User: The target is a DUF2513 domain-containing protein from Lactobacillaceae: MELNHDCVRDLLLLLEKVPFDDGGIFDLDSIIKSVNFTDRYSVDTIRYTFVELVDAGYIDGTPTGQMPVTYGFVKITFEGHKFLDNIRDESVWKQTKQTIISKIGSASLSVISTVAAKVIADRLNY

The starting design is a 64-residue minibinder: MKPMSVEGQRRFLKNFLDDFGGDPEAVRIYDDFVRRGLMDTARNLRALHRELKRVNRRLQREAQ

Predicted structure:
């Protein structure tokens, strides 16, 4: 399945709103249903995006079990917060995507992160 | 939004243990939490979750 870049950003923004509970694990399916996130992205797109974000170290989460797989969410990691902060602004995000499309065609989360950081740095007159 | 109930977290962690395919370290950790009576609170279940994630990272490294 191809990574949906807008789903990456939108899912992180949603998960940032989940209260931190030091003893809690949240069910991703319950989170996405609570705000009708499936109106914007298919369940499969959201679950794939979640797994990619876990593998990138941006989310502390665990997909587990079979039929059905359960997706447990704990928190956005320190690295996940750094990434999200760089892509939060819509203007920065549009420029990041435009840069990736024009030069590369597609990108991993790590490349997206690098490009977004450069967009921010350029706007701060580095 | 609410976390999983304690019962829900127990089911989640049992499913996670089963994904380990009988790995001896994962089984020992899980059984130790059960034996010590540490399956009753979300805080203790999160600690179990952290330990199983550590084992999972070990298994991933060994598969490379």

Where do they meet?

Expert: The site spans a target loop around Asp21 to Asp27 and strands carrying Asp60 to Thr64 and Thr70 to Val74. The binder covers it with its N-terminal loop and its first and third helices. All structures and binding effects here are computed, and confirming them would take experiments.

User: What does Met1Glu do in the binder's N-terminal loop?

Expert: It makes a poorer predicted binder. Met1 rests against the target's Val18 and Ile31, whereas glutamate only grazes Pro19, Phe26, Ile31 and Ser34. A charge probably suits this greasy patch badly, and a new hydrogen bond from binder Arg46 to the target's Asp21 backbone does not compensate.

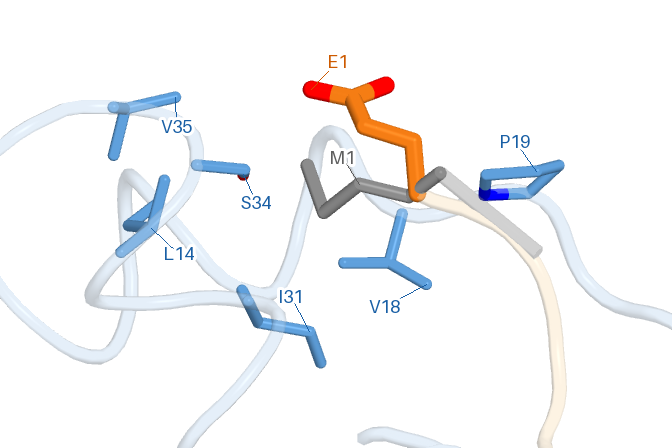
Met1Glu near target Val18, Pro19 and Ile31, with the old side chain gray, the new one orange and target residues blue. Each close-up shows one of several predicted models, with close polar atoms joined by dashes; a bond that most other predictions lack is treated as absent in the text.

User: How about Pro3Lys with Val55Ile?

Expert: The pair is a poorer predicted binder than the start. Loop residue Pro3 lies against target Gly24 and Phe26. Lysine keeps Phe26 and forms a salt bridge with Asp21, but binder Arg46 loses its hydrogen bond to the target's Asp22 backbone. Position 55, in helix 3, makes no lasting contact either way, though its effect cannot be separated out.

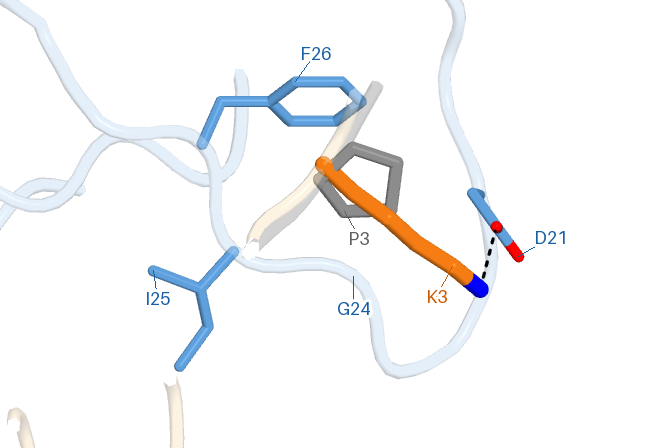
Pro3Lys beside target Asp21, Gly24 and Phe26.

User: And Met4Ala with Lys53Leu?

Expert: This round gives a far poorer predicted binder, with no reliable placement on the target. Met4 normally nestles against target Ile25 and Asp27, sharing a backbone hydrogen bond with Ile25, while Lys53 in helix 3 pairs with target Asp60. Lost packing, the lost salt bridge or both could be responsible.

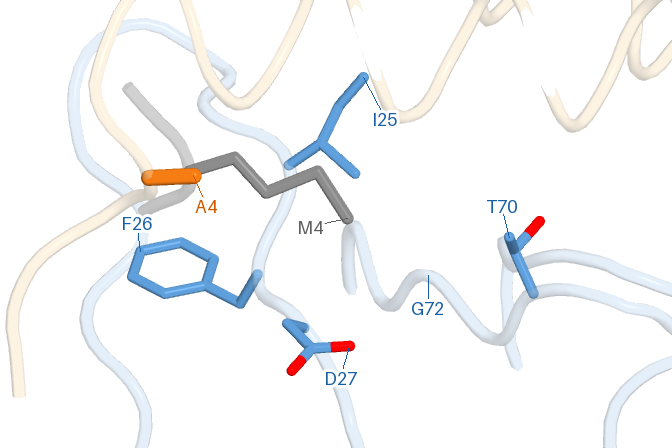
Met4Ala beside target Ile25, Phe26 and Asp27.

User: What if Met4Gln comes with Arg46Glu?

Expert: Again a far poorer predicted binder results, its position uncertain. Glutamine makes position 4 more polar, and glutamate reverses the helix 3 charge that pairs with target Asp22. Repulsion from that acidic loop is plausible, but neither mutation is isolated.

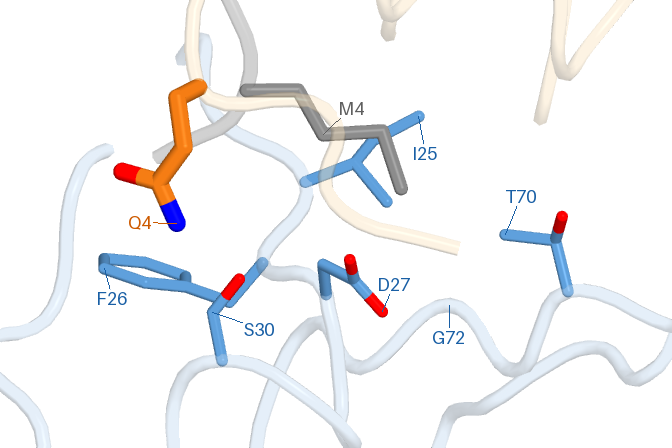
Met4Gln overlaid on the earlier design's pose, near target Ile25 and Asp27.

User: Does Pro3Ile with Phe12Leu change things?

Expert: It yields a much poorer predicted binder with no settled pose. Phe12, in helix 1, reaches target Ile25, Thr62, Thr64, Thr70 and Gly72, linking loop and strands. Leucine may cover that surface less well, while replacing proline may loosen the binder's loop.

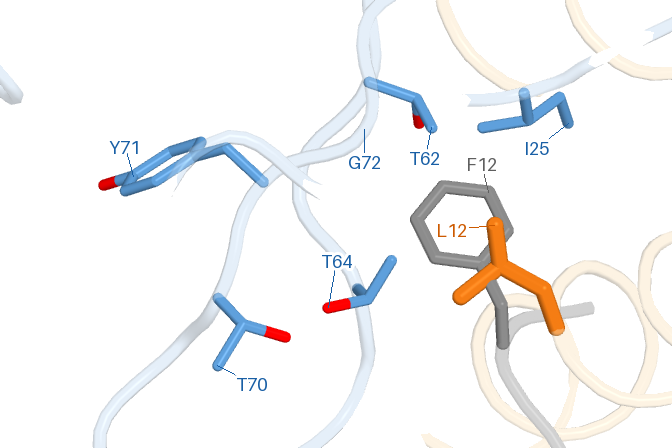
Phe12Leu among target Ile25, Thr62, Thr64 and Thr70.

User: What about Phe12Val alone?

Expert: That is a far poorer predicted binder too, and cannot be placed with confidence. Here position 12 alone accounts for the loss. Valine is hydrophobic, but probably too short to span the surface under the ring.

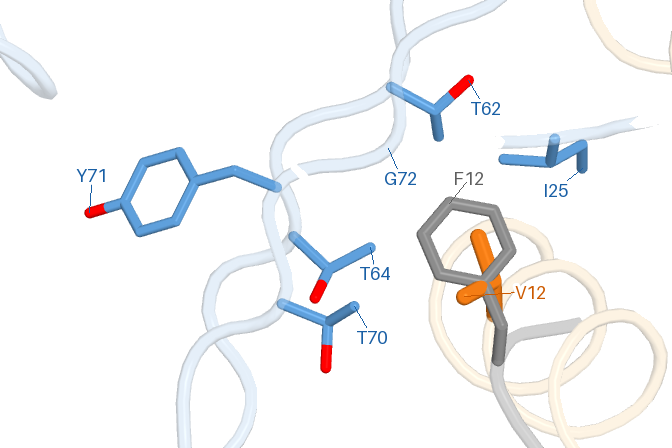
Phe12Val facing target Ile25, Thr62 and Gly72.

User: And Met4Tyr by itself?

Expert: Tyrosine makes a far poorer predicted binder, without a dependable pose. Flexible methionine may fit beside target Ile25 and Asp27 in a way that a bulky, rigid ring cannot.

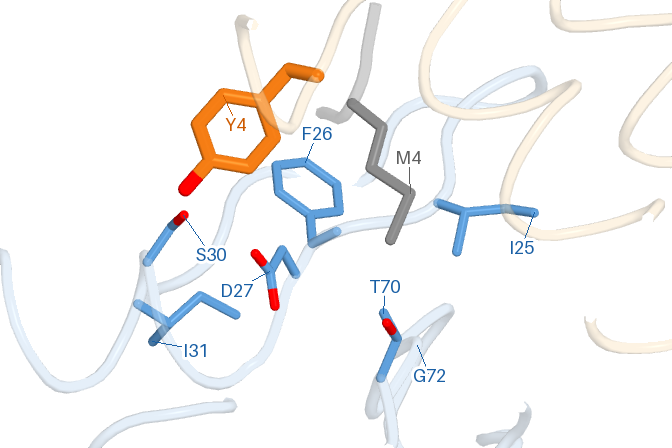
Met4Tyr overlaid on the earlier design's pose, near target Ile25, Phe26 and Asp27.

User: How does Phe12Ile with Ala42Ile fare?

Expert: It is a much poorer predicted binder whose docking is unresolved. Losing the ring may hurt as it does with valine. However, Ala42 in helix 3 sits against target Gly23, where isoleucine could also cause crowding.

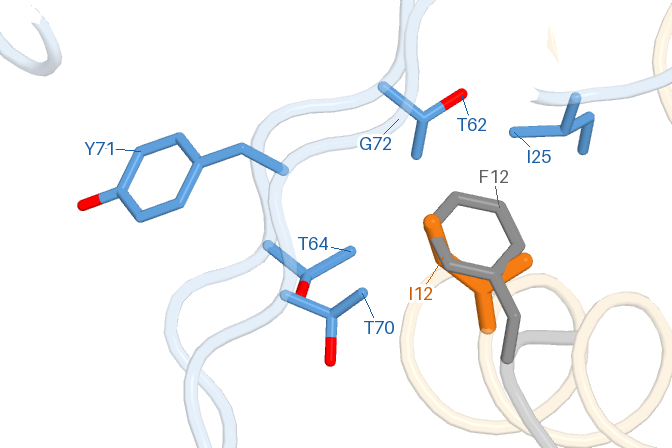
Phe12Ile among target Ile25, Thr64 and Thr70.

User: What happens with Met1Leu and Phe12Leu?

Expert: Together they give a far poorer predicted binder, with no trustworthy pose. Both positions stay hydrophobic, so shape seems to matter. Phe12Val makes position 12 the likelier cause, without clearing Met1Leu.

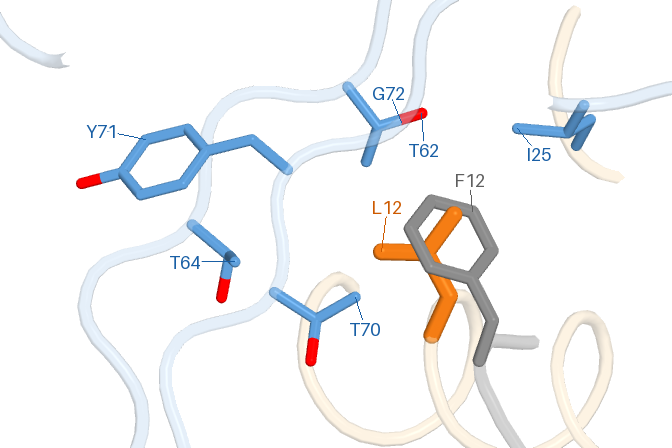
Phe12Leu beside target Thr62, Thr64 and Gly72.

User: And Met1Gln with Arg46Ala?

Expert: The result is a far poorer predicted binder that finds no clear position. Glutamine puts a polar group where Met1 meets target Val18 and Ile31, and alanine cannot form the salt bridge to Asp22. Either could matter. The starting design remains the parent sequence.

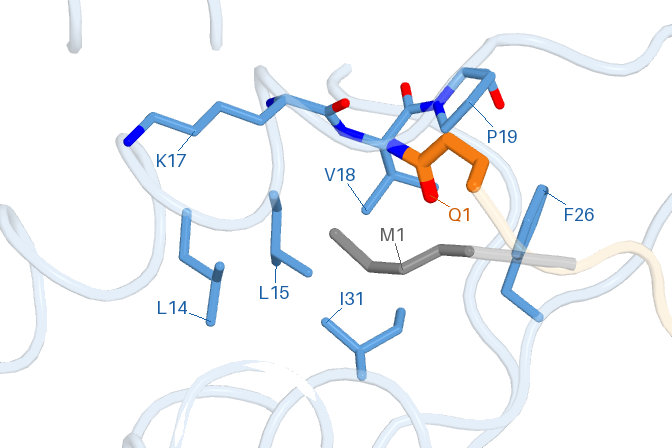
Met1Gln overlaid on the earlier design's pose, near target Val18, Pro19 and Ile31.

User: What about Ala42Pro with Arg46Phe?

Expert: This is a better predicted binder, and both mutations enter the parent sequence. Phe46 trades arginine's bonds to target Asp22 for packing against Gly23, Gly24 and Val74, while Pro42 only brushes Gly23. Glycines leave their backbone exposed, which may suit a flat ring, though neither mutation is tested alone. Elsewhere, binder Lys53 gains hydrogen bonds to target Gly61 and Thr62, while binder Asn15, Phe16 and Asp19 lose theirs to Thr64.

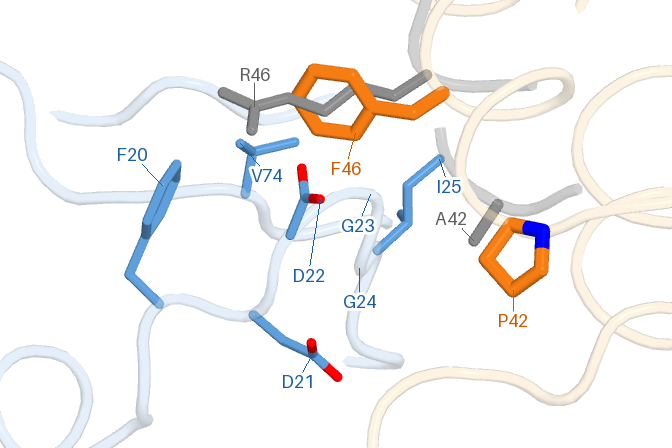
Arg46Phe and Ala42Pro near target Asp22, Gly23, Gly24 and Val74.

User: What does Gln9Tyr do in helix 1?

Expert: Against the new parent sequence, it is a far poorer predicted binder with no reliable pose. Gln9 leans on target Ile25, as do binder Met4, Phe12 and His49, so there may be no room for another ring.

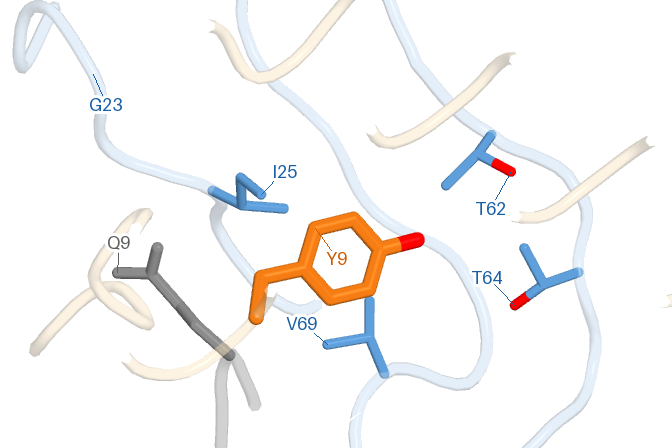
Gln9Tyr near target Gly23, Ile25 and Thr62.

User: And Arg43Ala in helix 3?

Expert: Alanine gives a poorer predicted binder. Arg43 now only skims target Asp22 and Gly23, and alanine loses even that, while the hydrogen bonds to target Thr64 return. These contacts do not readily explain the decline, though a positive charge near the acidic loop may help.

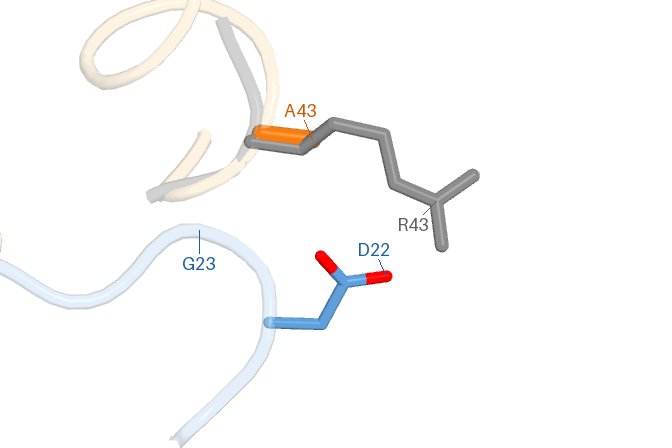
Arg43Ala beside target Asp22 and Gly23.

User: How does His49Tyr fare in the same helix?

Expert: It produces a better predicted binder and joins the parent sequence. Histidine touches target Ile25 and hydrogen-bonds to Thr62. Tyrosine keeps Ile25, adds Val74 and hydrogen-bonds to Asp60 and the Gly61 backbone, probably thanks to its longer reach. Binder Arg50 takes over the Asp60 salt bridge from Lys53, which also loses its Thr62 bond, and binder Asn15 settles against target Thr64.

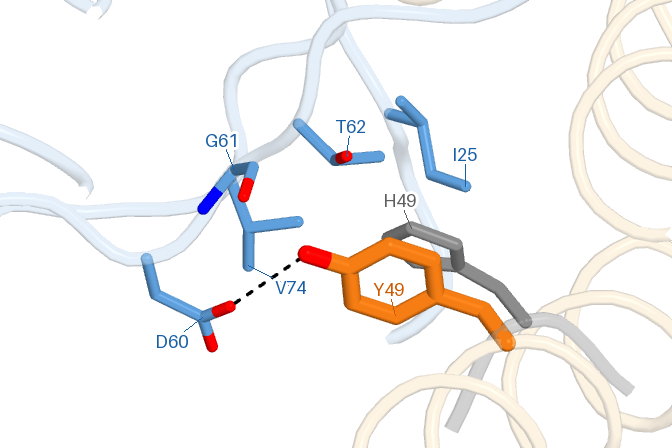
His49Tyr among target Ile25, Asp60, Gly61 and Val74.

User: What about Gln9Thr?

Expert: It is a comparable predicted binder, so the parent sequence keeps Gln9. Threonine scarcely reaches target Ile25, suggesting that glutamine's packing there matters less than avoiding bulk.

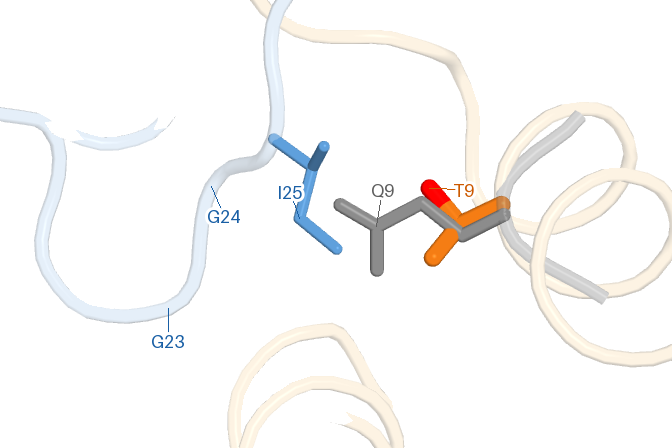
Gln9Thr near target Gly23, Gly24 and Ile25.

User: And Asn56Gln in helix 3?

Expert: This round gives about as good a predicted binder, and the mutation is not kept. Asn56 has no stable target contact, and the longer glutamine just brushes target Thr62, apparently too lightly to matter.

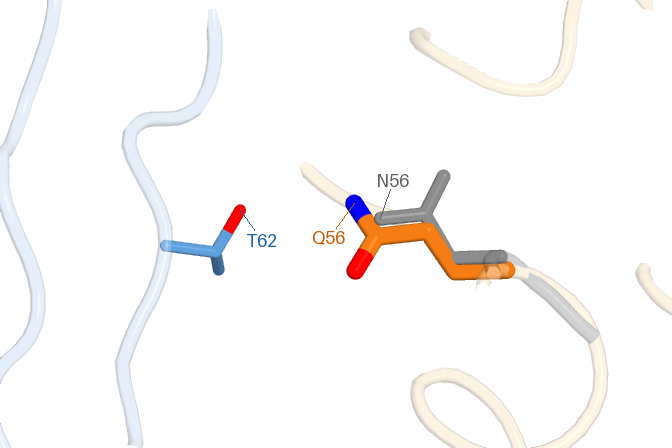
Asn56Gln beside target Thr62.

User: What does Tyr49Phe do?

Expert: It makes a far poorer predicted binder, so Tyr49 stays. Phenylalanine lies against target Ile25, Gly61, Thr62 and Val74 but cannot make the hydrogen bonds to Asp60 and Gly61. Binder Asn15 also loses its packing on target Thr64 and Gly65, while Met1 gains target Phe26. Since only a hydroxyl is removed, its bonds probably supply much of tyrosine's advantage.

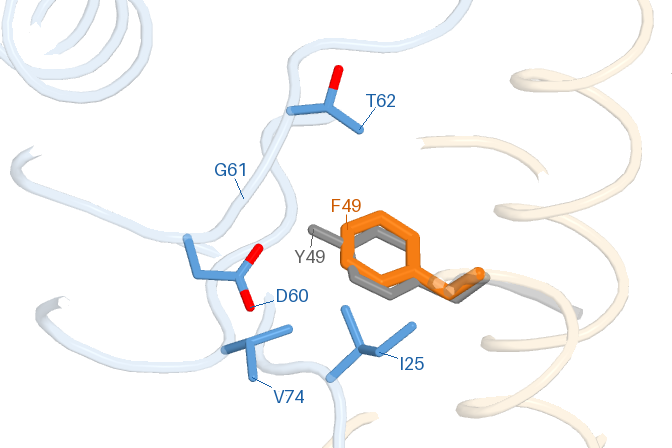
Tyr49Phe among target Ile25, Asp60, Gly61 and Val74.

User: Which design comes out best overall?

Expert: The one carrying Ala42Pro, Arg46Phe and His49Tyr, a far better predicted binder than the start, with a confidently modelled interface: MKPMSVEGQRRFLKNFLDDFGGDPEAVRIYDDFVRRGLMDTPRNLFALYRELKRVNRRLQREAQ

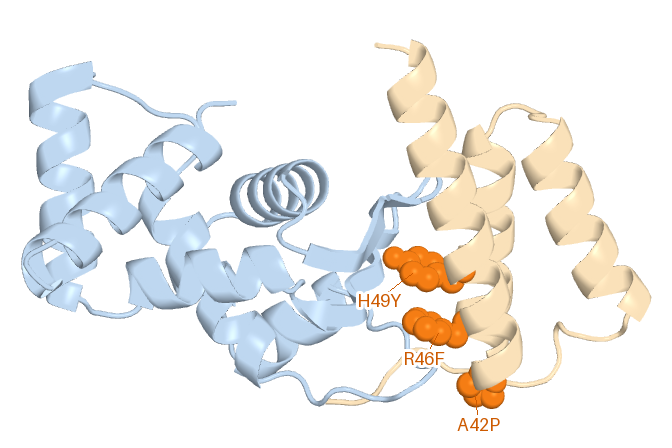
The final complex, with the target pale blue, the binder pale orange and the side chains changed by Ala42Pro, Arg46Phe and His49Tyr as orange spheres.

User: So what does this target want from a binder?

Expert: The predictions favor hydrophobic packing around the target's Ile25, with a well-placed polar group at Asp60 and Gly61. On the binder, that means a broad aromatic ring at position 12, flexible methionine at 4, a nonpolar side chain at 1 and tyrosine, hydroxyl included, at 49. They also favor Phe46 together with Pro42 by the target's glycine-containing loop, and keeping Arg43 nearby. Arg50 and Lys53 add polar contacts, though neither is tested alone.

Position 9 tolerates threonine and position 56 glutamine. The predictions argue against small aliphatic residues at 12, bulky tyrosine at 4 or 9, and a negative charge at 1.